What a minibinder needs at one face of superoxide dismutase

Let's begin with a phenylalanine. It sits near the start of the target's chain, on a helix, with its greasy ring available to a partner. The target is superoxide dismutase, an enzyme that disposes of superoxide radicals, and the binder is a 76-residue helical minibinder. Everything here, structures and outcomes alike, is computed; nothing has been measured at the bench.

Target: MNKRDFIKLTSLAGVAALSGPLSSFAAPALSRKTGFTDPKAPFVLPPLPYPYDALDANIDKLTMEIHHDKHHGAYVKNLNDAVNGTAFATLTLEEILRKVTEKDKAIRNNGGGHYNHSLFWTLLTPNKTSPSDKLKTAISSAFGSWEKFQQQFNDAGKTQFGSGWAWLIVTPGKKLAVINTPNQDNPLMHNIVKEKGTPILALDVWEHAYYLKYQNKRPDYINAFWNVVNWNEVEKRYNSAV
Starting binder: MFENLSPVEKIRKFIKMIYFGEDIPEDEDEVDRLFRSVEREELRVLLHFLGQDPPEDMTADELIEVLKEMVREARQ

In silico complex, binder last:
């Protein structure tokens, strides 16, 4: 985009359009099945499972508030706008992600953004957690050791050029793998990404996820992430995927 | 005092001005002065945090004019 187009776009859009809470969107009625819900449109911004300042030693309060209320809120709004009046409007979020192609740019970006952040909040916790012996053994066997797993995951976060995500996934072959993806792409996007699977751990390495506390020191942010991982949620997702 | 803040502390205050309408000076010349207190690269970081992707060849002056428009909108 050139300067002229950018200046015109920002003058028309208005930042205040996303001011205030977006959590008041009506949630669709959902049936409970085997512990997993994959909602249909209209999509809603899920509440954070903890207060904005709960992770402050590792991820500062202002980052959590803006990242959730503004960035994730915008993905939800834009996703609802993008699916409205299309064949995607009758699909669940995960069905959308499995079907999305490169030509579906708004749904790709906003569907990925909504999924990735919905997952991310559940993978963080202010409470001290540890992987079970079962999960620790599975990870250690897959990567050679726990330390080699962490090194591979940290490297996936560090080497993701620009904006993106690092992932621990369960592949279709029921193996554990570490990958990264650009922007808001994720391992459910079967028509877009090379390495596919069920995400069980995710780390957002977009600059806005860490800049206010860590500036250009992405490795320090990645090291701090390990203090706030919700290993109970990781294990729940692992058990469901294998 | 704003002048004693680090660049990242200034960026934090700018985010609060634009997203939450906090402490917006009434005088547009003062808003201009506040944005001129940080370097071009910090202005770009701020715009990225505000969900924008400005072209690489925009000058600090051009970035500041975009940010001033965002402040005017935040007053409403």
């Amino acid at each position: 985009m050139n300067k002229r187009d950018f200046i015109k776009l920002t003058s028309l859009a208005g930042v205040a359009a996303l001011s205030g809470p977006l959590s008041s969107f009506a949630a669709p009625a959902l049936s409970r099945k085997t512990g997993f819900t994959d909602p249909k449109a209209p999509f809603v911004l899920p509440p954070l499972p903890y207060p904005y300042d709960a992770l402050d030693a590792n991820i500062d309060k202002l980052t959590m508030e803006i990242h959730h209320d503004k960035h994730h809120g915008a993905y939800v709004k834009n996703l609802n706008d993008a699916v409205n009046g299309t064949a995607f409007a009758t699909l669940t979020l995960e069905e959308i992600l499995r079907k999305v192609t490169e030509k579906d740019k708004a749904i790709r970006n906003n569907g990925g953004g909504h999924y990735n952040h919905s997952l991310f909040w559940t993978l963080l916790t202010p409470n001290k957690t540890s992987p079970s012996d079962k999960l620790k053994t599975a990870i250690s066997s897959a990567f050679g050791s726990w330390e080699k797993f962490q090194q591979q995951f940290n490297d996936a976060g560090k080497t993701q050029f620009g904006s993106g995500w690092a992932w621990l996934i369960v592949t279709p072959g029921k193996k554990l793998a570490v990958i990264n993806t650009p922007n808001q792409d994720n391992p459910l996007m079967h028509n877009i990404v090379k390495e596919k699977g069920t995400p069980i751990l995710a780390l957002d390495v977009w600059e806005h996820a860490y800049y206010l506390k860590y500036q250009n020191k992405r490795p320090d942010y990645i090291n701090a992430f390990w203090n706030v991982v919700n290993w109970n949620e990781v294990e729940k997702r692992y058990n469901s995927a294998v | 005092m704003f002048e004693n803040l680090s660049p990242v502390e200034k960026i934090r205050k700018f985010i609060k001005m634009i997203y939450f309408g906090e402490d917006i000076p009434e005088d547009e010349d003062e808003v201009d002065r506040l944005f001129r207190s940080v370097e071009r690269e910090e202005l770009r970081v701020l715009l990225h945090f505000l969900g924008q992707d400005p072209p690489e060849d925009m000058t600090a002056d051009e970035l500041i004019e975009v940010l001033k428009e965002m402040v005017r909108e935040a007053r409403q």

That phenylalanine is the target's F6. In the starting model, the binder's Q52, P54, P55, M58 and V66 gather around it. Nearby, the binder's E62 forms a salt bridge with the target's K3. Across the site, helix 1 of the binder lies against the target's L62, I66, Y211 and L212, and F49 on helix 3 reaches I66, H208 and L212. Each mutant is compared with the template, meaning the best design so far.

1. With F20Y+E73Q in place, the target is predicted to be engaged better than by the template. On helix 1, F20 rests against the target's E65 and I66; Y20 hydrogen-bonds to E65 instead. On helix 4, E73 only grazes V15 and A16, while Q73 hydrogen-bonds to the backbone of S11 and V15. The likely reason is that polar groups suit these spots, though the two swaps aren't separated. Both go into the template.

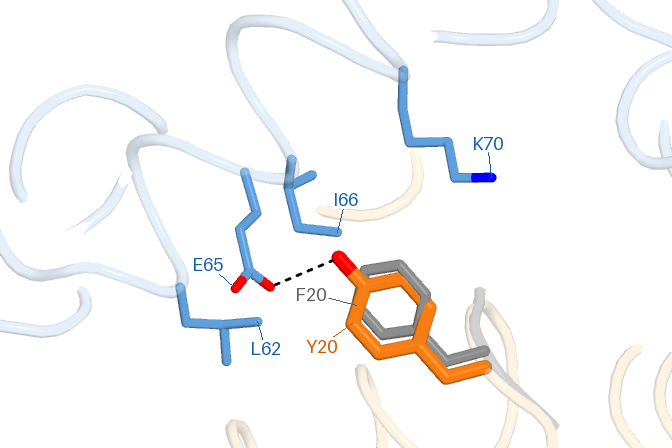
F20Y in close-up, with the old side chain in gray, the new one in orange and the target's L62, E65, I66 and K70 in blue. Each close-up shows one of several predicted models, with close polar atoms joined by dashes; a bond that most other predictions lack is treated as absent in the text.

2. Logged: D53E+P54L. Predicted affinity for the target: improved. Both swaps sit in the loop before helix 4. D53 barely meets F6 and E53 has no lasting contact; P54 leaves F6 when it becomes L54. The gains are elsewhere: the binder's R44 forms a salt bridge with the target's E207, and H48 rests on W206. That new charge pairing may help, although E41 also comes near E207 with the same charge. The template takes both swaps.

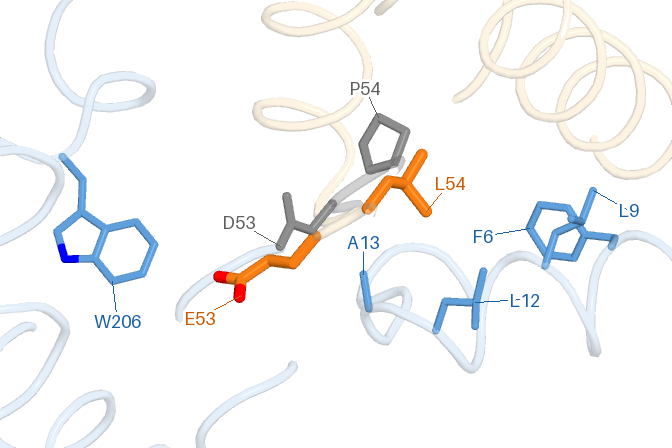
P54L and D53E in close-up, with the target's F6, L9, L12, A13 and W206.

3. What happens to predicted binding with Y19V+Q76Y is that it goes down. Y19, on helix 1, lies against the target's I66 and K70, and V19 still touches both. Residue 76, at the chain's end, has no steady contact either way. V8 also loses Y211. Valine is much smaller than tyrosine, so it probably covers I66 and K70 less well. The template keeps Y19 and Q76.

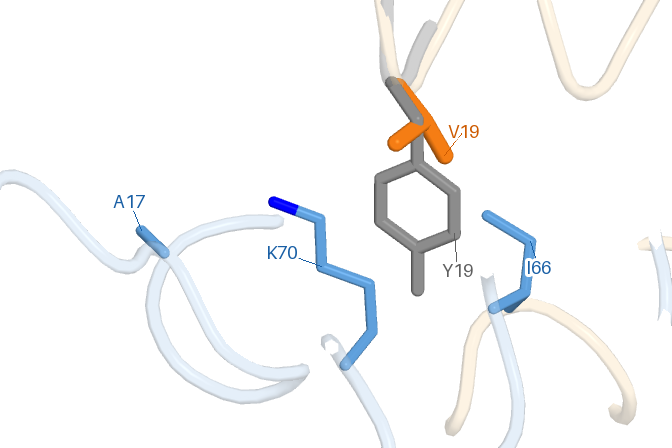
Y19V in close-up, beside the target's A17, I66 and K70.

4. Computationally, the binder carrying E69D+Q73N is predicted to bind comparably to the template. Both positions are on helix 4, and in the current template neither has a steady contact with the target. Nor do D69 and N73. The pose shifts somewhat, but with no contact made or lost at either position, a flat result is unsurprising. The template stands.

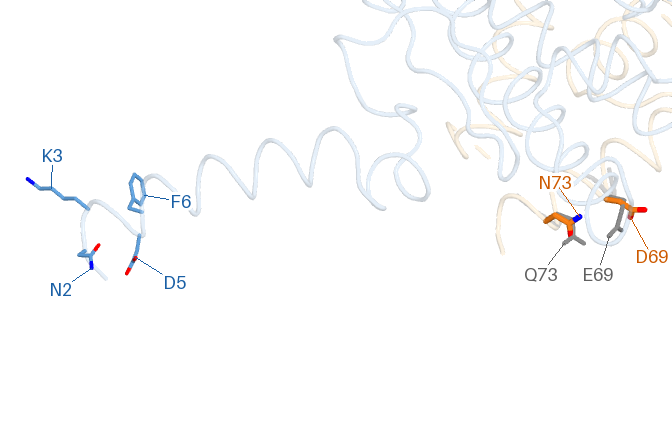
E69D and Q73N in close-up, with the target's N2, K3, D5 and F6.

5. Computed for V45T+F49S: much weaker predicted binding to the target. Both are on helix 3. T45 still touches Y211, as V45 does. F49 packs against I66, H208 and L212; S49 drops all three and keeps only its backbone hydrogen bond to H71. The salt bridge from R44 to E207 goes too. Serine is small and polar, so the lost greasy packing at 49 is a probable cause, though V45T comes along with it. The template is unchanged.

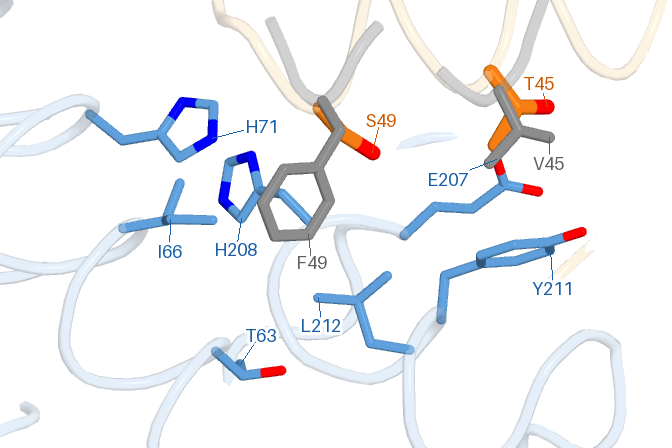
F49S and V45T in close-up, facing the target's T63, I66, H71, E207, H208, Y211 and L212.

6. Flagging E53D+E69F — probably indistinguishable from the template. D53 in the loop and F69 on helix 4 make no steady contact with the target, and neither do the glutamates they replace. A large aromatic ring brings little if it finds nothing to rest on, which is likely the case for F69. E53 and E69 stay.

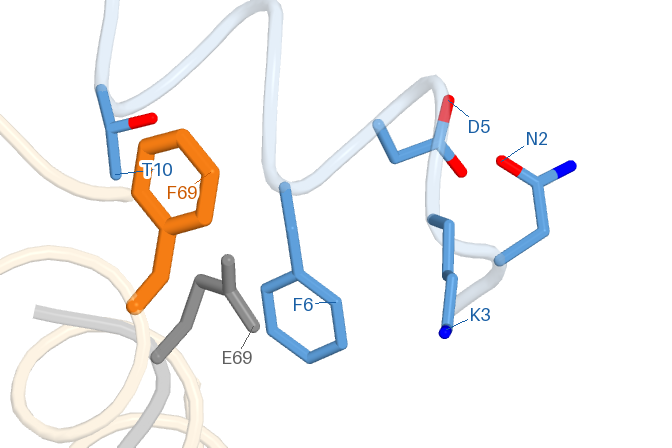
E69F in close-up, near the target's N2, K3, D5, F6 and T10.

7. With Y19H+E42D in place, the target is predicted to be engaged far worse than by the template. H19 touches the same I66 and K70 as Y19, and D42 on helix 3 brushes Y211 just as E42 does. But the pose shifts, and R44 loses its salt bridge with E207. Histidine, like valine before it, is smaller than tyrosine and may fill this spot less well; the contacts alone don't account for so large a drop. The template holds.

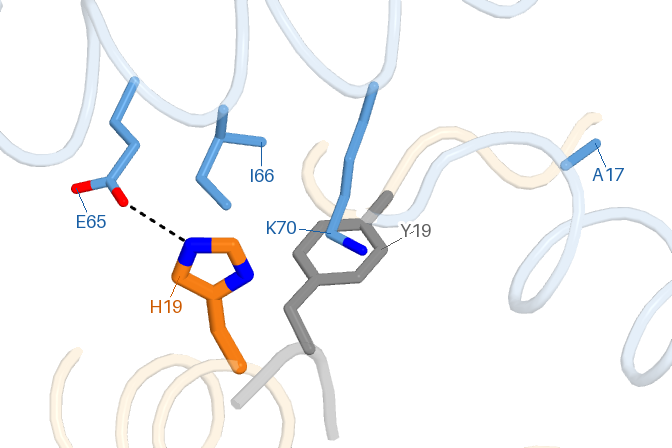
Y19H in close-up, with the target's A17, E65, I66 and K70.

8. Logged: F49H+G51F+E69G. Predicted affinity for the target: much worsened. H49 keeps the backbone hydrogen bond to H71 and touches H208 and Y211, but gives up I66 and L212. F51, in the loop after helix 3, gains F6, T10 and V15, where G51 only skims the target. G69 touches nothing. The pose shifts as well. Histidine is more polar than phenylalanine, which probably suits this greasy patch poorly, but three swaps share the result. None is kept.

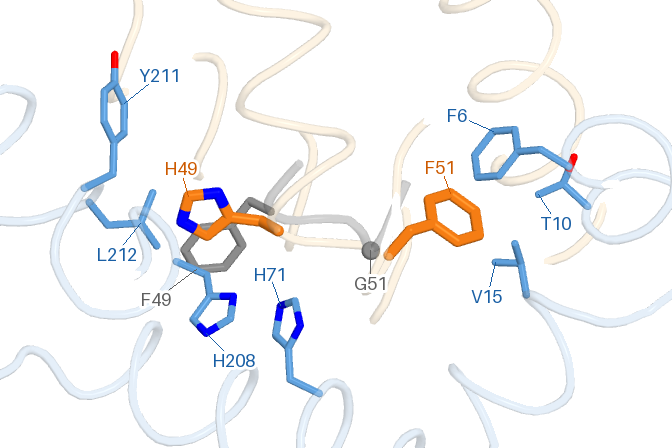
F49H and G51F in close-up, with the target's F6, T10, V15, H71, H208, Y211 and L212.

9. What happens to predicted binding with R12M+E53K is that it falls steeply. On helix 1, R12 packs on L62 and L212 and its side chain hydrogen-bonds to the backbone of L212. M12 keeps the packing and loses the hydrogen bond, which methionine's side chain is poorly equipped to replace. That is a plausible cause, though K53, which just brushes F6 and T10, arrives at the same time. R12 and E53 remain.

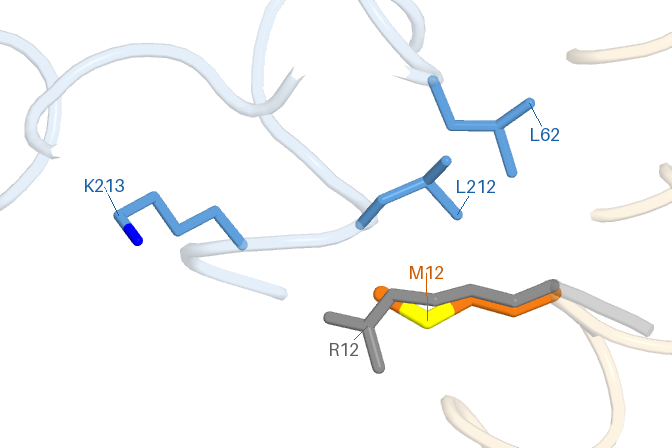
R12M in close-up, against the target's L62, L212 and K213.

10. Computationally, the binder carrying I11V+G51R is predicted to bind comparably to the template. V11 on helix 1 still rests on Y211. R51 finds plenty: it packs on F6 and L9 and hydrogen-bonds to the backbone of L9. The pose shifts, and Q52 picks up H71 and Y75. Why these additions bring no advantage, the contacts don't say. Neither swap is adopted.

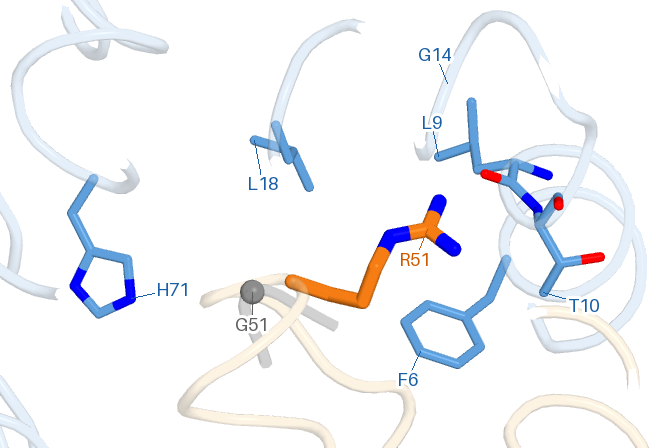
G51R in close-up, with the target's F6, L9, T10, G14, L18 and H71.

11. Computed for Y20F+G51F: much weaker predicted binding to the target. F20 packs on I66 but can't make Y20's hydrogen bond to E65. F51 packs on F6 and T10. Meanwhile the pose shifts and the R44 salt bridge with E207 disappears. Losing a polar partner for E65 probably hurts, but its share can't be separated from that of G51F. The template keeps Y20 and G51.

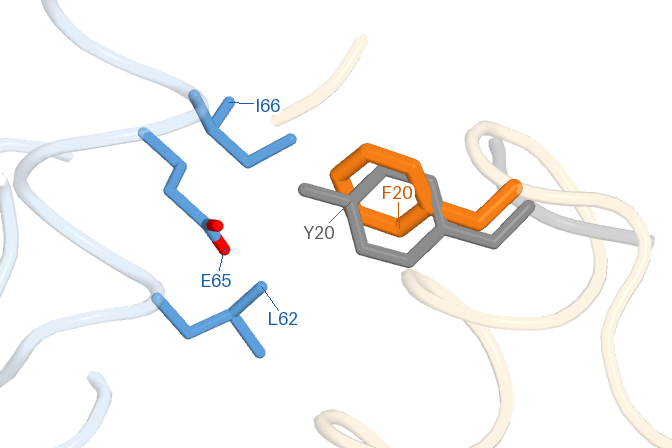
Y20F in close-up, beside the target's L62, E65 and I66.

12. Flagging E65R+Q73I — probably indistinguishable from the template. Both are on helix 4. The binder's own residue 65 has no steady contact as glutamate or arginine. I73 gains packing on the target's V15, where Q73 currently has nothing steady. One added greasy contact is perhaps too small to matter. The template stays put.

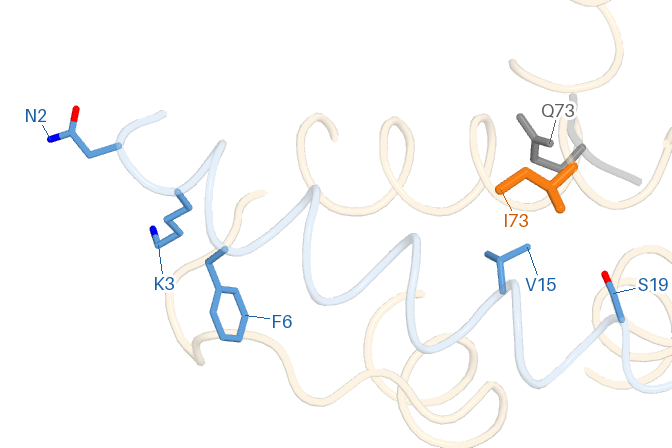
Q73I in close-up, with the target's N2, K3, F6, V15 and S19.

13. With Q52Y+E53Q in place, the target is predicted to be engaged worse than by the template. In the loop, Q52 packs on T10, while Y52 spreads over F6, T10, V15 and L18. Q53 brushes F6 and W206. P55 and D57 also gain contacts, with K3 among them. Against that, R44 loses its salt bridge with E207 and H48 leaves W206, a loss that may outweigh the aromatic gain. Both swaps are dropped.

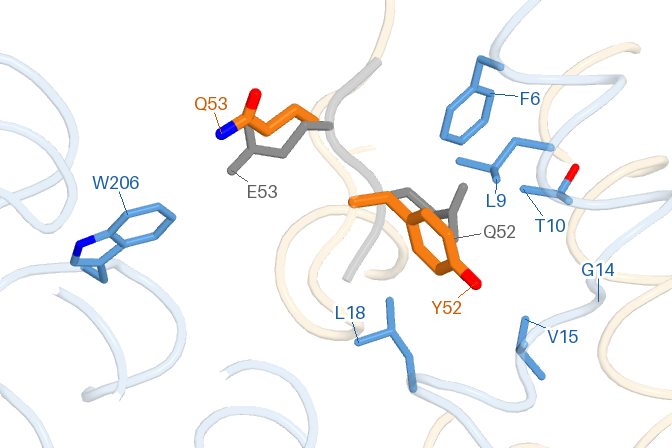
Q52Y and E53Q in close-up, facing the target's F6, L9, T10, G14, V15, L18 and W206.

14. Logged: R44K+F49I. Predicted affinity for the target: improved. Both are on helix 3. K44 gives up the salt bridge with E207. I49 keeps the backbone hydrogen bond to H71 and packs on H208, Y211 and L212, trading I66 for Y211. The binder's E41 no longer sits near the like-charged E207. An aliphatic side chain apparently suits position 49, though R44K shares the result. The template now carries K44 and I49.

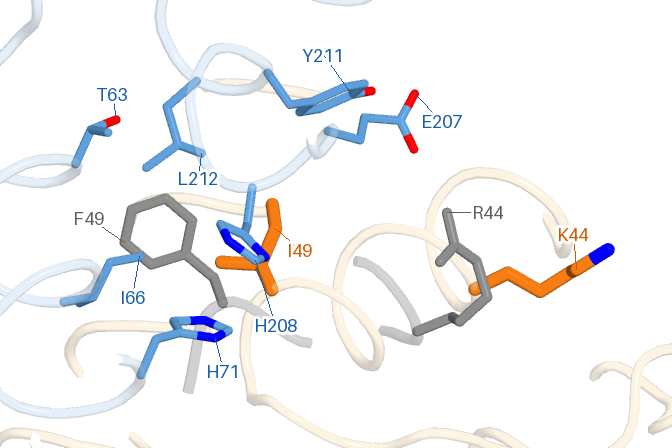
F49I and R44K in close-up, with the target's T63, I66, H71, E207, H208, Y211 and L212.

15. What happens to predicted binding with I18M+R75M is that it drops sharply. I18 on helix 1 and R75 on helix 4 have no steady contact with the target, and the methionines have none either. The pose shifts: Q52 and V66 gain F6, while I49 loses H208. These contacts don't explain so large a fall. I18 and R75 are retained.

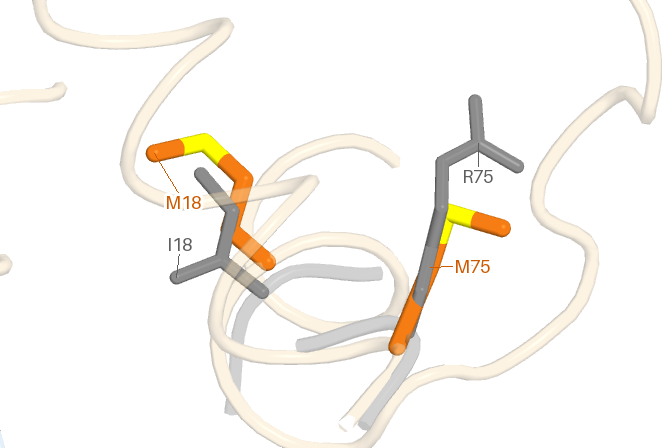
I18M and R75M in close-up, the old binder laid onto the new pose, with no target residue near enough to be drawn.

16. Computationally, the binder carrying Y20E+L50Y+M70E is predicted to bind unfavorably compared with the template. E20 places a negative charge near the target's E65, where Y20 had a hydrogen bond; that repulsion is a likely cost. Y50 on helix 3 gains I66 and K70, and E70 on helix 4 touches nothing, like M70 before it. H48 loses its contacts with E207 and H208. With three swaps together, no single one takes the blame. The template is untouched.

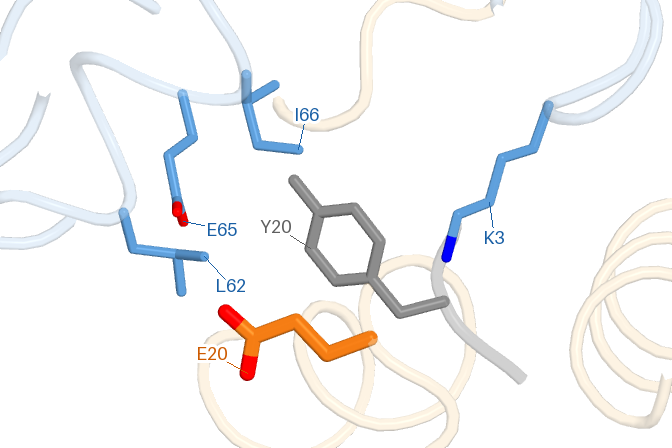
Y20E in close-up, with the target's K3, L62, E65 and I66.

17. Computed for H48K+I49L+L54P: tighter predicted binding to the target. On helix 3, H48 packs on W206, E207 and H208; K48 trades that for a salt bridge with E207. L49 keeps every contact I49 had. In the loop, P54 returns to F6, and Q52 joins it there. Y20 now packs on I66 and K70. Opposite charges at 48 and E207 offer a sensible explanation, but the three swaps are not separated. All three enter the template.

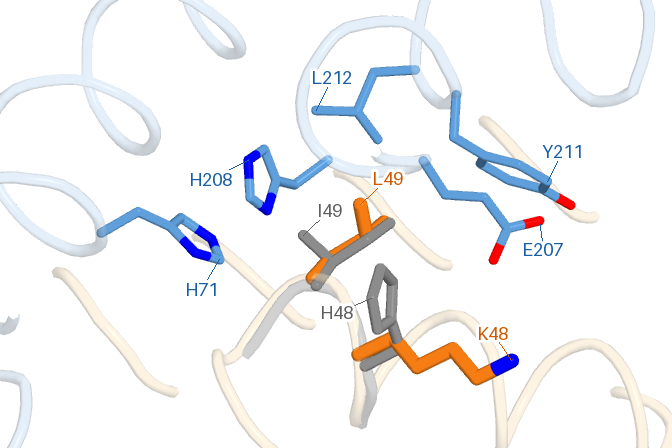
I49L and H48K in close-up, the old binder laid onto the new pose, with the target's H71, E207, H208, Y211 and L212.

This last mutant is the best design overall, predicted to bind far better than the start.

Final binder: MFENLSPVEKIRKFIKMIYYGEDIPEDEDEVDRLFRSVEREELKVLLKLLGQEPPEDMTADELIEVLKEMVRQARQ

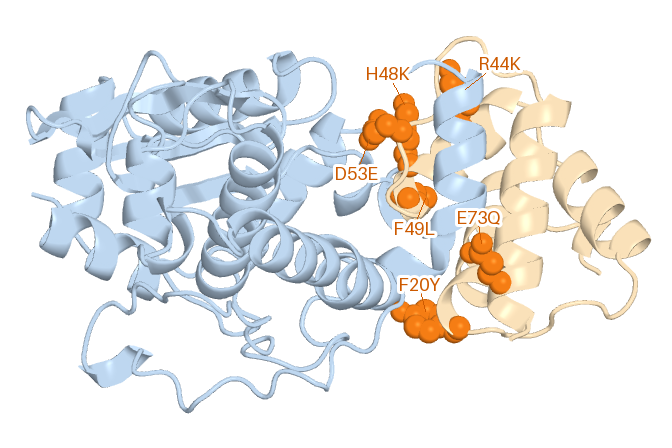
The whole final complex, with the target in pale blue, the binder in pale orange and the side chains that differ from the start as orange spheres.

So what does this target want from a binder? Around F6 and K3, the predictions favor a compact greasy cluster, here P54, P55, M58 and V66, with E62 supplying negative charge to K3. Position 54 is less settled, since leucine and proline each arrive in an improved mutant.

On helix 1, they favor a full-sized tyrosine at 19 over I66 and K70, and R12 to reach the backbone of L212. At 20, tyrosine looks safest; avoid a negative charge facing E65. V8, I11 and I15 supply greasy contacts to Y211, L212 and I66, and valine seems tolerable at 11.

On helix 3, position 49 favors a branched aliphatic, isoleucine or leucine, over serine or histidine, and a positive charge at 48 suits E207. Be wary of phenylalanine at 51: both mutants carrying it fall far, though never alone. Positions 69 and 73 look forgiving. And count contacts with caution: several mutants gain them without any predicted benefit.